# Designing a nanobody against a T9SS type A sorting domain-containing protein

The target is a bacterial T9SS type A sorting domain-containing protein.

Target sequence: MKRLESYHLSQNYPNPFNPCTEISYHLPKPSFVTLKVYDVLGREMMTLVNEKKPAGTYKINLNALGLESGIYFYQLKTEDFTEKKKMILLK

Starting nanobody, numbered sequentially along the chain: QVQLVESGGGLVQAGGSLRLSCAASGAVSSLIVMTWFRQAPGKEREFVAAVMVDDGNKTYLPSVKGRFTISRDNAKNTVYLQMSSLKPEDTAVYYCGGYILDLGGGGKLKLYWGQGTQVTVSS

Co-folded model of the target and the binder:
Amino acid sequence: MKRLESYHLSQNYPNPFNPCTEISYHLPKPSFVTLKVYDVLGREMMTLVNEKKPAGTYKINLNALGLESGIYFYQLKTEDFTEKKKMILLK
Amino acid sequence: QVQLVESGGGLVQAGGSLRLSCAASGAVSSLIVMTWFRQAPGKEREFVAAVMVDDGNKTYLPSVKGRFTISRDNAKNTVYLQMSSLKPEDTAVYYCGGYILDLGGGGKLKLYWGQGTQVTVSS
């Protein structure tokens, strides 16, 4: 059985999306995780995760009905890992 | 400003096929995403498909995935919707849409759409 040995943040799918998309990430060890959505100006739009989580693979469904059509970023952050990805909302 | 003109609608029997076309003009170099929407009588407008202008990535409404294909001619300002295995439930006015960056900044997109083309699927 293959195991992920590192942090991973996936590209959301579908992308572009309207108005729902799925974001997956992997934690190789227990971590305090933030997963937040930002606009292109760096303004925080949503918080999707803000808690301790055990090692494992997680999937989050994002419903962006409250946001305007646009370009957004989502960022996964832990003590040992930070990565962000771009996503395109169509409404 | 972008102008969008749809064509190719018509009457077709269930199981049939149609190809819709959408010609874009005006500030077409500003387009980020091109889309198809549809609206049936008494229903809300429904997203059908989108294609990214830069890399060609595509998204579909689940109920049409596998039956409809969005495509864009790389040399132009034309997007297509190939519809096959049509069902009476696909009956609607189909609108072509184009998203461009809003002048206000912040990464917001503004949608422009045309007058639509009627697709009627008889049983």
């Amino acid at each position: 059985m293959k195991r992920l040995e590192s942090y991973h943040l996936s590209q959301n799918y579908p992308n572009p999306f309207n108005p729902c998309t799925e974001i997956s990430y992997h934690l190789p060890k227990p971590s305090f995780v933030t997963l937040k959505v930002y606009d292109v100006l760096g303004r925080e739009m949503m918080t999707l995760v803000n808690e301790k989580k055990p090692a494992g693979t997680y999937k989050i469904n994002l419903n962006a009905l409250g946001l305007e059509s646009g370009i957004y970023f989502y960022q996964l952050k832990t003590e040992d890992f930070t990565e962000k990805k771009k996503m395109i909302l169509l409404k | 400003q972008v102008q969008l003109v749809e064509s190719g609608g018509g009457l077709v029997q269930a199981g049939g096929s149609l190809r819709l076309s959408c010609a874009a003009s005006g500030a077409v170099s500003s387009l980020i995403v091109m889309t198809w929407f549809r609206q049936a009588p008494g229903k809300e407008r429904e997203f059908v498909a989108a294609v990214m202008v830069d890399d060609g990535n595509k998204t579909y409404l689940p109920s049409v995935k596998g039956r409809f294909t969005i495509s864009r001619d790389n040399a132009k300002n034309t997007v297509y919707l190939q519809m096959s295995s049509l069902k009476p439930e696909d009956t609607a006015v189909y609108y072509c849409g184009g998203y461009i960056l809003d002048l206000g900044g912040g990464g917001k997109l503004k949608l422009y759409w045309g007058q639509g083309t009627q697709v009627t699927v008889s049983s």

All structures and mutational effects here are computed, not measured by experiment.

## The CDR3 edge and the CDR2 patch

Round 1 tries L101Y+G107A+L109Y. The variant's predicted affinity is far lower than that of the template, the best design so far. In the template's CDR3, Gly107 and Leu109 make backbone hydrogen bonds with the target's Ile71 and Ser69, while Leu101 only grazes its Ile71. The variant cannot be placed reliably. Larger side chains may crowd this close backbone pairing, but no single mutation can be blamed.

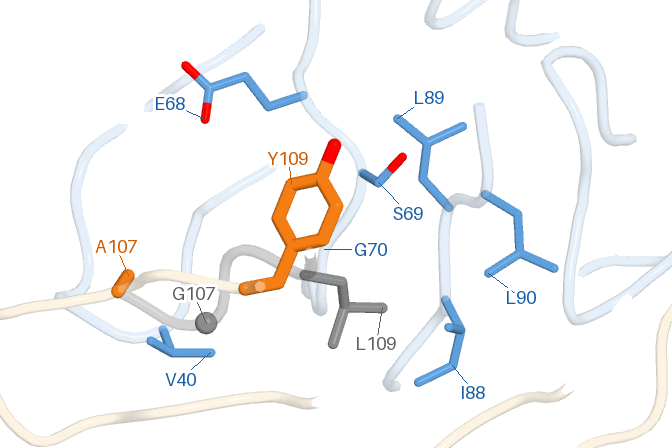
L109Y and G107A, laid onto the template's pose near target Ser69, Gly70 and Leu90, with old side chains gray, new ones orange and target residues blue. Only one of the repeated predictions is pictured each time, with dashes for its possible hydrogen bonds; the text follows the consensus of the predictions, so the two can differ.

Round 2 tests I32V+N57G+L111I, under which predicted binding is worse. Asn57 in CDR2 hydrogen-bonds to the backbone of the target's Asn15, which a glycine cannot do through a side chain. The binder's Ile32 and Leu111 make little or no contact. The variant's pose is uncertain, leaving the cause open.

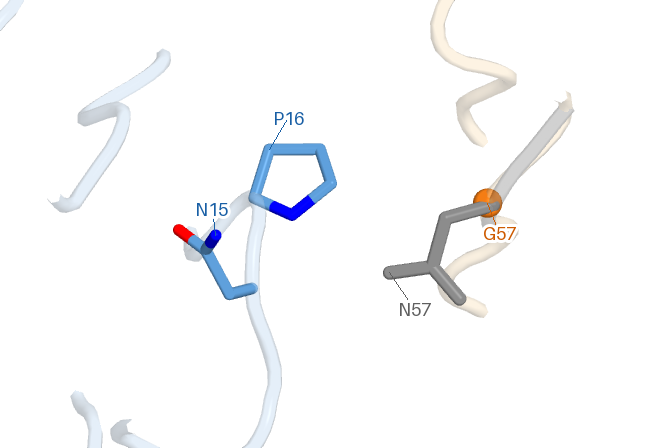
N57G, laid onto the template's pose beside target Asn15 and Pro16.

In round 3, swapping M52I into the template boosts predicted binding. Met52 in CDR2 rests against the target's Pro16 and Ile88, and isoleucine keeps both contacts while adding Asn15. The binder's Val33 now reaches target Ile88 too, and its Lys108 no longer sits near the like-charged target Arg43. A compact, branched side chain probably fits this nonpolar patch more snugly. M52I joins the template.

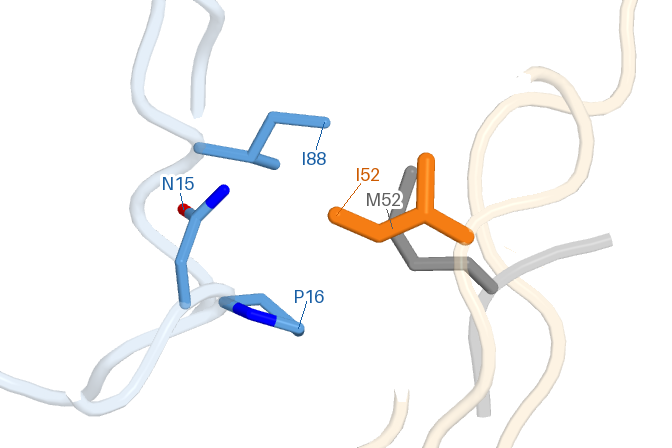
M52I with target Asn15, Pro16 and Ile88.

Round 4's G107H variant is predicted to perform far worse than the template. Histidine lies against the target's Val40 and Leu41, but the backbone hydrogen bond to its Ile71 disappears. Glycine's small size and flexibility likely allow a close approach that the new packing cannot replace.

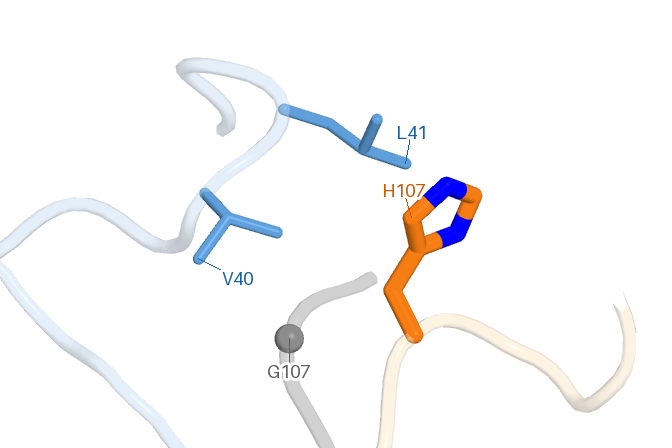
G107H with target Val40 and Leu41.

Round 5 introduces G106D, and the binder's hold is expected to tighten. Gly106 in CDR3 only brushes the target's Asp39, Val40 and Leu41, whereas aspartate packs against Leu41. That contact is a thin explanation, since a charged group is no natural partner for leucine. G106D is carried forward.

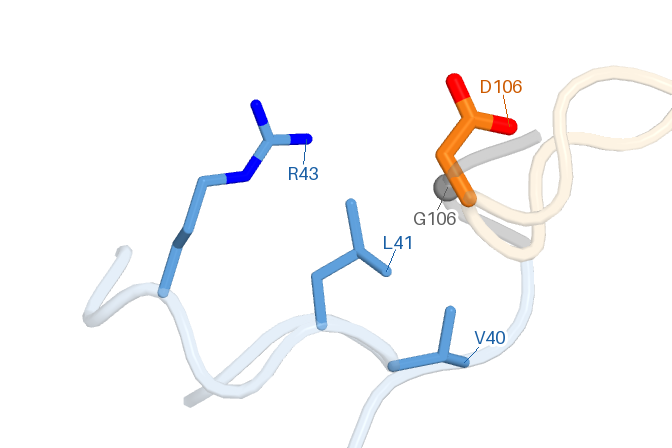
G106D with target Val40, Leu41 and Arg43.

## Around the target's Pro16 and Ser69 loops

Round 6 combines A50T+D54E+T59R, all in CDR2, and predicted affinity is lower than the template's. Thr50 gains packing on the target's Pro16, and Glu54 forms a salt bridge with its Lys86. However, Arg59 keeps the hydrogen bond to the target's Pro16 backbone while dropping the one to Asn15, and framework Lys65 loses its bond to target Tyr13. These losses may outweigh the gains.

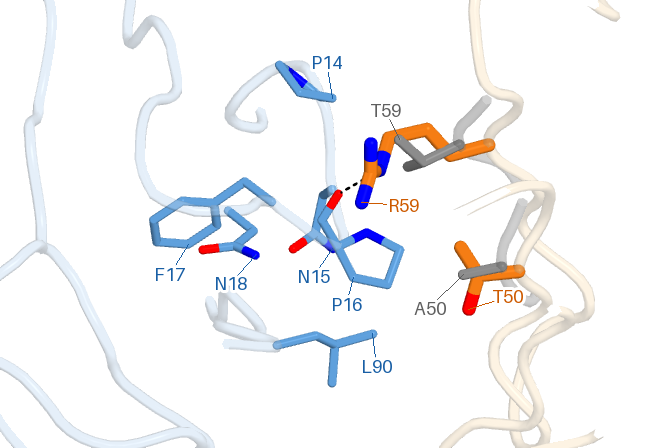
T59R and A50T beside the target's Pro14 to Asn18 stretch and Leu90.

Round 7 takes L109Y alone, and modelled binding is far worse. Leu109 packs against the target's Ser69 and Gly70 while pairing with the Ser69 backbone. With tyrosine, no dependable pose emerges, perhaps because the ring is too bulky. This mutation could by itself account for round 1.

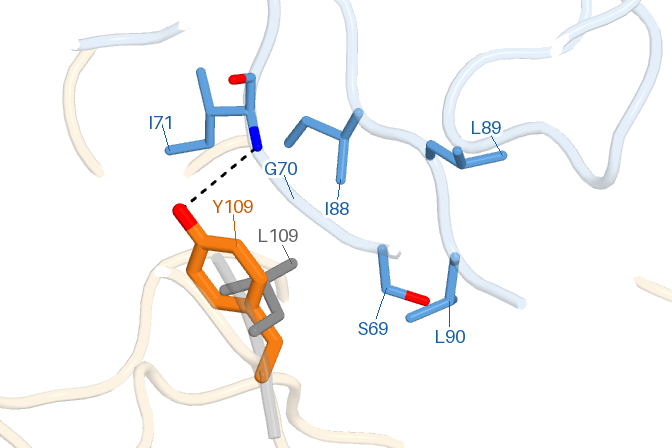
L109Y with target Ser69, Gly70, Ile71 and Ile88 to Leu90.

In round 8, K58T leaves predicted binding about the same. Lysine and threonine at this CDR2 position both merely skim the target's Asn15, so neither length nor charge seems to matter much. The template keeps Lys58.

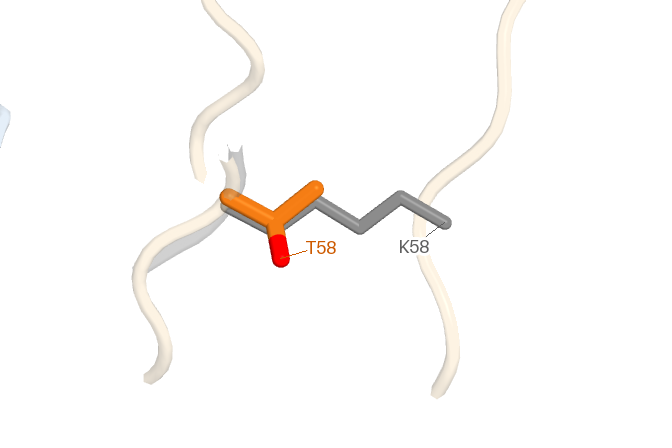
K58T, with no target residue close enough to draw.

Round 9 isolates D54E, which is predicted to perform on par with the template. The longer glutamate turns a marginal contact with the target's Lys86 into a salt bridge, perhaps one too exposed to water to add much. Asp54 stays, and suspicion for round 6 shifts toward A50T or T59R.

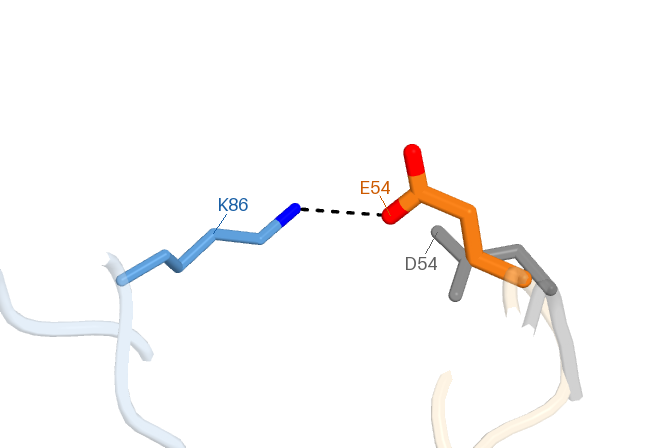
D54E with target Lys86.

With N57G alone in round 10, the binder's grip is expected to stay much as it is. Glycine gives up the hydrogen bond to the target's Asn15 backbone, so that bond appears dispensable. Round 2's loss may therefore involve its other mutations, although the template has since changed. Asn57 is retained.

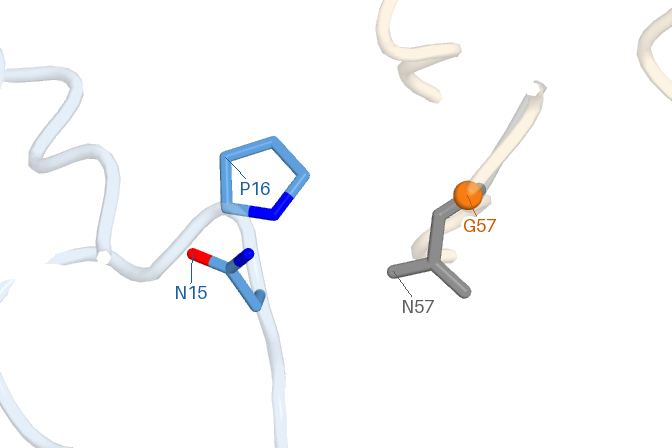
N57G with target Asn15 and Pro16.

Round 11 brings N57S+G107N+K108D, and predicted affinity falls far below the template's. No reliable pose is found. Serine shortens position 57, which tolerates even glycine, so the CDR3 mutations are likelier causes. Asn107 may disturb backbone pairing with the target's Ile71, and Asp108 replaces a salt bridge to its Glu68 with potential repulsion.

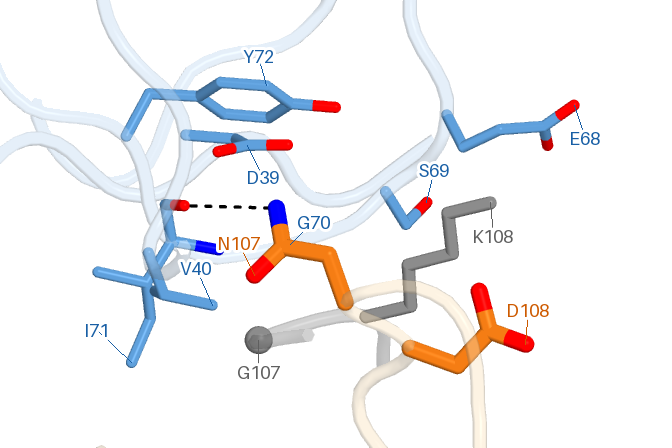
G107N and K108D with target Asp39, Val40 and Glu68 to Tyr72.

## Around the target's Ile88, Leu90 and neighboring loops

Under round 12's I32V+I52A+L109V, computed binding is worse. Val109 preserves leucine's contacts, and Val32 in CDR1 gains packing on the target's Ile71 and Ile88. Ala52, however, keeps only target Pro16, losing Asn15 and Ile88. The binder's Val33 picks up Pro16, while its Asn57 loses its hydrogen bond. Underfilling position 52 is a plausible cause, though it is not tested alone.

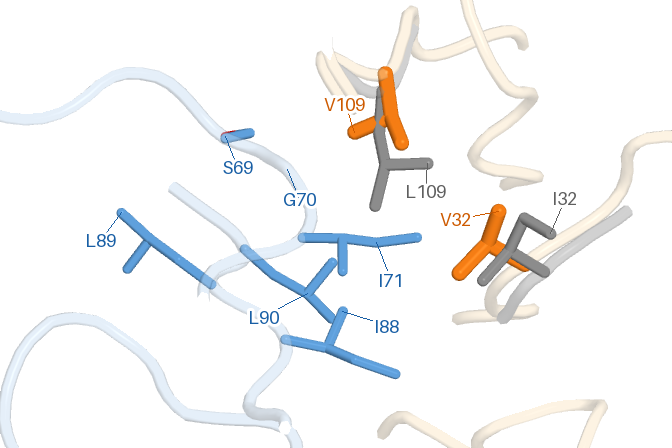
L109V and I32V with target Ser69 to Ile71 and Ile88 to Leu90.

In round 13, Y99F greatly impairs predicted binding. Tyr99 in CDR3 lies against the target's Leu90 and hydrogen-bonds to the backbone of its terminal Lys91. Phenylalanine lacks only the hydroxyl, yet the variant has no trustworthy pose, suggesting that this group helps anchor the binder.

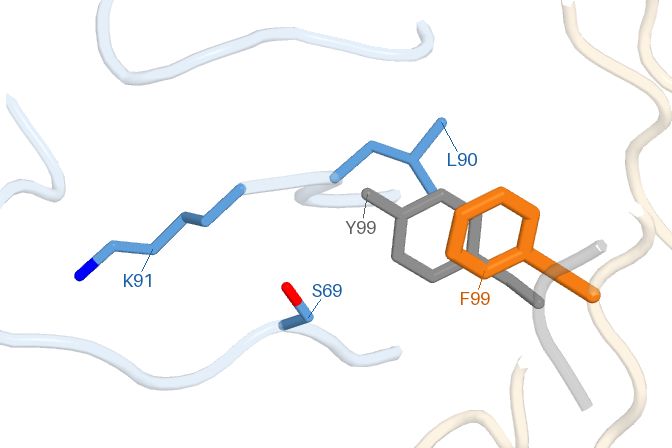
Y99F with target Ser69, Leu90 and Lys91.

Round 14's T59W variant is predicted to perform worse than the template. Tryptophan covers the target's Pro14 and Pro16 but forfeits threonine's hydrogen bonds to the Asn15 and Pro16 backbone. The binder's Asn57 also loses its bond. Together with round 6, this suggests that a small hydroxyl-bearing side chain suits this loop better than a large one.

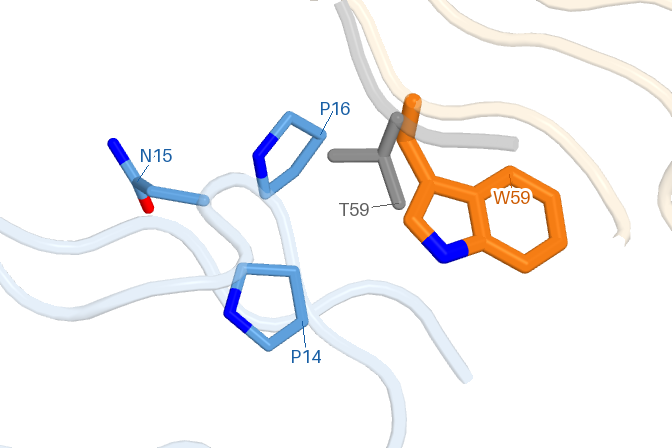
T59W with target Pro14, Asn15 and Pro16.

Round 15 applies N57G+I100V+D102R, and the binder's hold is expected to tighten. Gly57 again gives up its hydrogen bond, and position 100 in CDR3 makes no stable contact before or after. Asp102 has no steady partner either, but Arg102 forms a salt bridge with the target's Glu68. Since N57G alone is neutral, this charge reversal is the likeliest contributor, though it is not isolated. All three mutations enter the template.

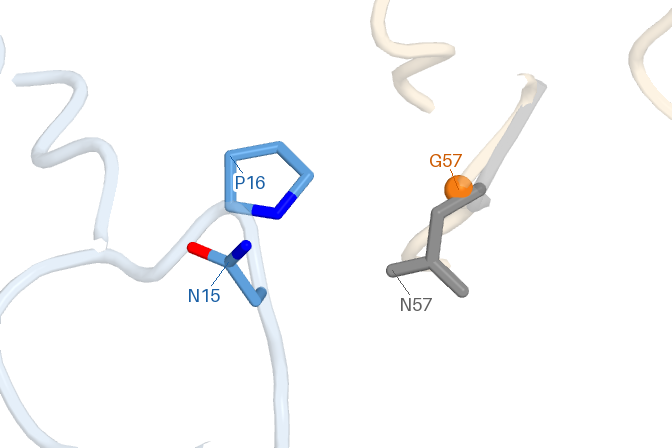
N57G beside target Asn15 and Pro16.

Round 16 tests V33A+A50S+D54E, and predicted affinity is about the same as the template's. Ala33 keeps the target's Leu90 but loses Ile88, and Ser50 loosens the contact with its Pro16. Glu54 maintains the salt bridge to target Lys86 that Asp54 makes in this template, and the binder's Lys108 gains one with target Asp39. Small losses and gains may cancel, and the template is unchanged.

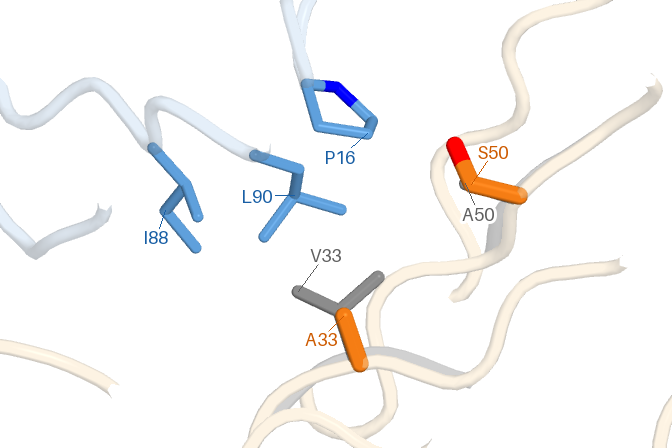
V33A and A50S with target Pro16, Ile88 and Leu90.

## What the target wants

The best design is the round 15 variant, carrying M52I+N57G+I100V+D102R+G106D. It is predicted to bind far better than the starting nanobody, and its interface is modelled with confidence.

Its sequence: QVQLVESGGGLVQAGGSLRLSCAASGAVSSLIVMTWFRQAPGKEREFVAAVIVDDGGKTYLPSVKGRFTISRDNAKNTVYLQMSSLKPEDTAVYYCGGYVLRLGGDGKLKLYWGQGTQVTVSS

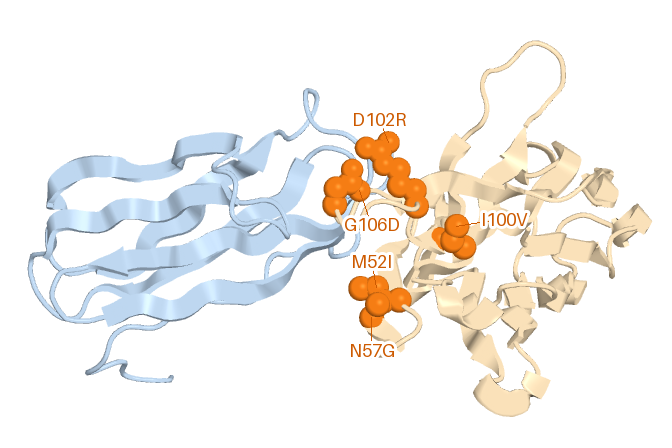
The final complex, with the target pale blue, the binder pale orange and side chains that differ from the start as orange spheres.

The predictions favor a CDR3 that pairs backbone to backbone with the target's Ser69 and Ile71, using glycine at binder position 107 and an aliphatic residue such as leucine at 109. They also favor Tyr99, with its hydroxyl, against the target's Leu90 and Lys91. Aspartate is preferred to glycine at 106, and positive side chains at 102 and 108 appear to suit the target's Glu68.

In CDR2, they favor isoleucine at 52 against the target's Pro16 and Ile88, and threonine at 59 to hydrogen-bond with its Asn15 and Pro16 backbone. Binder positions 54, 57 and 58 tolerate the mutations tested there singly.

The changes to avoid are a side chain at 107, a bulky ring at 109 or 59, and loss of the hydroxyl at 99. Shrinking position 52 and making 108 acidic also look unfavorable, though both are seen only in combinations.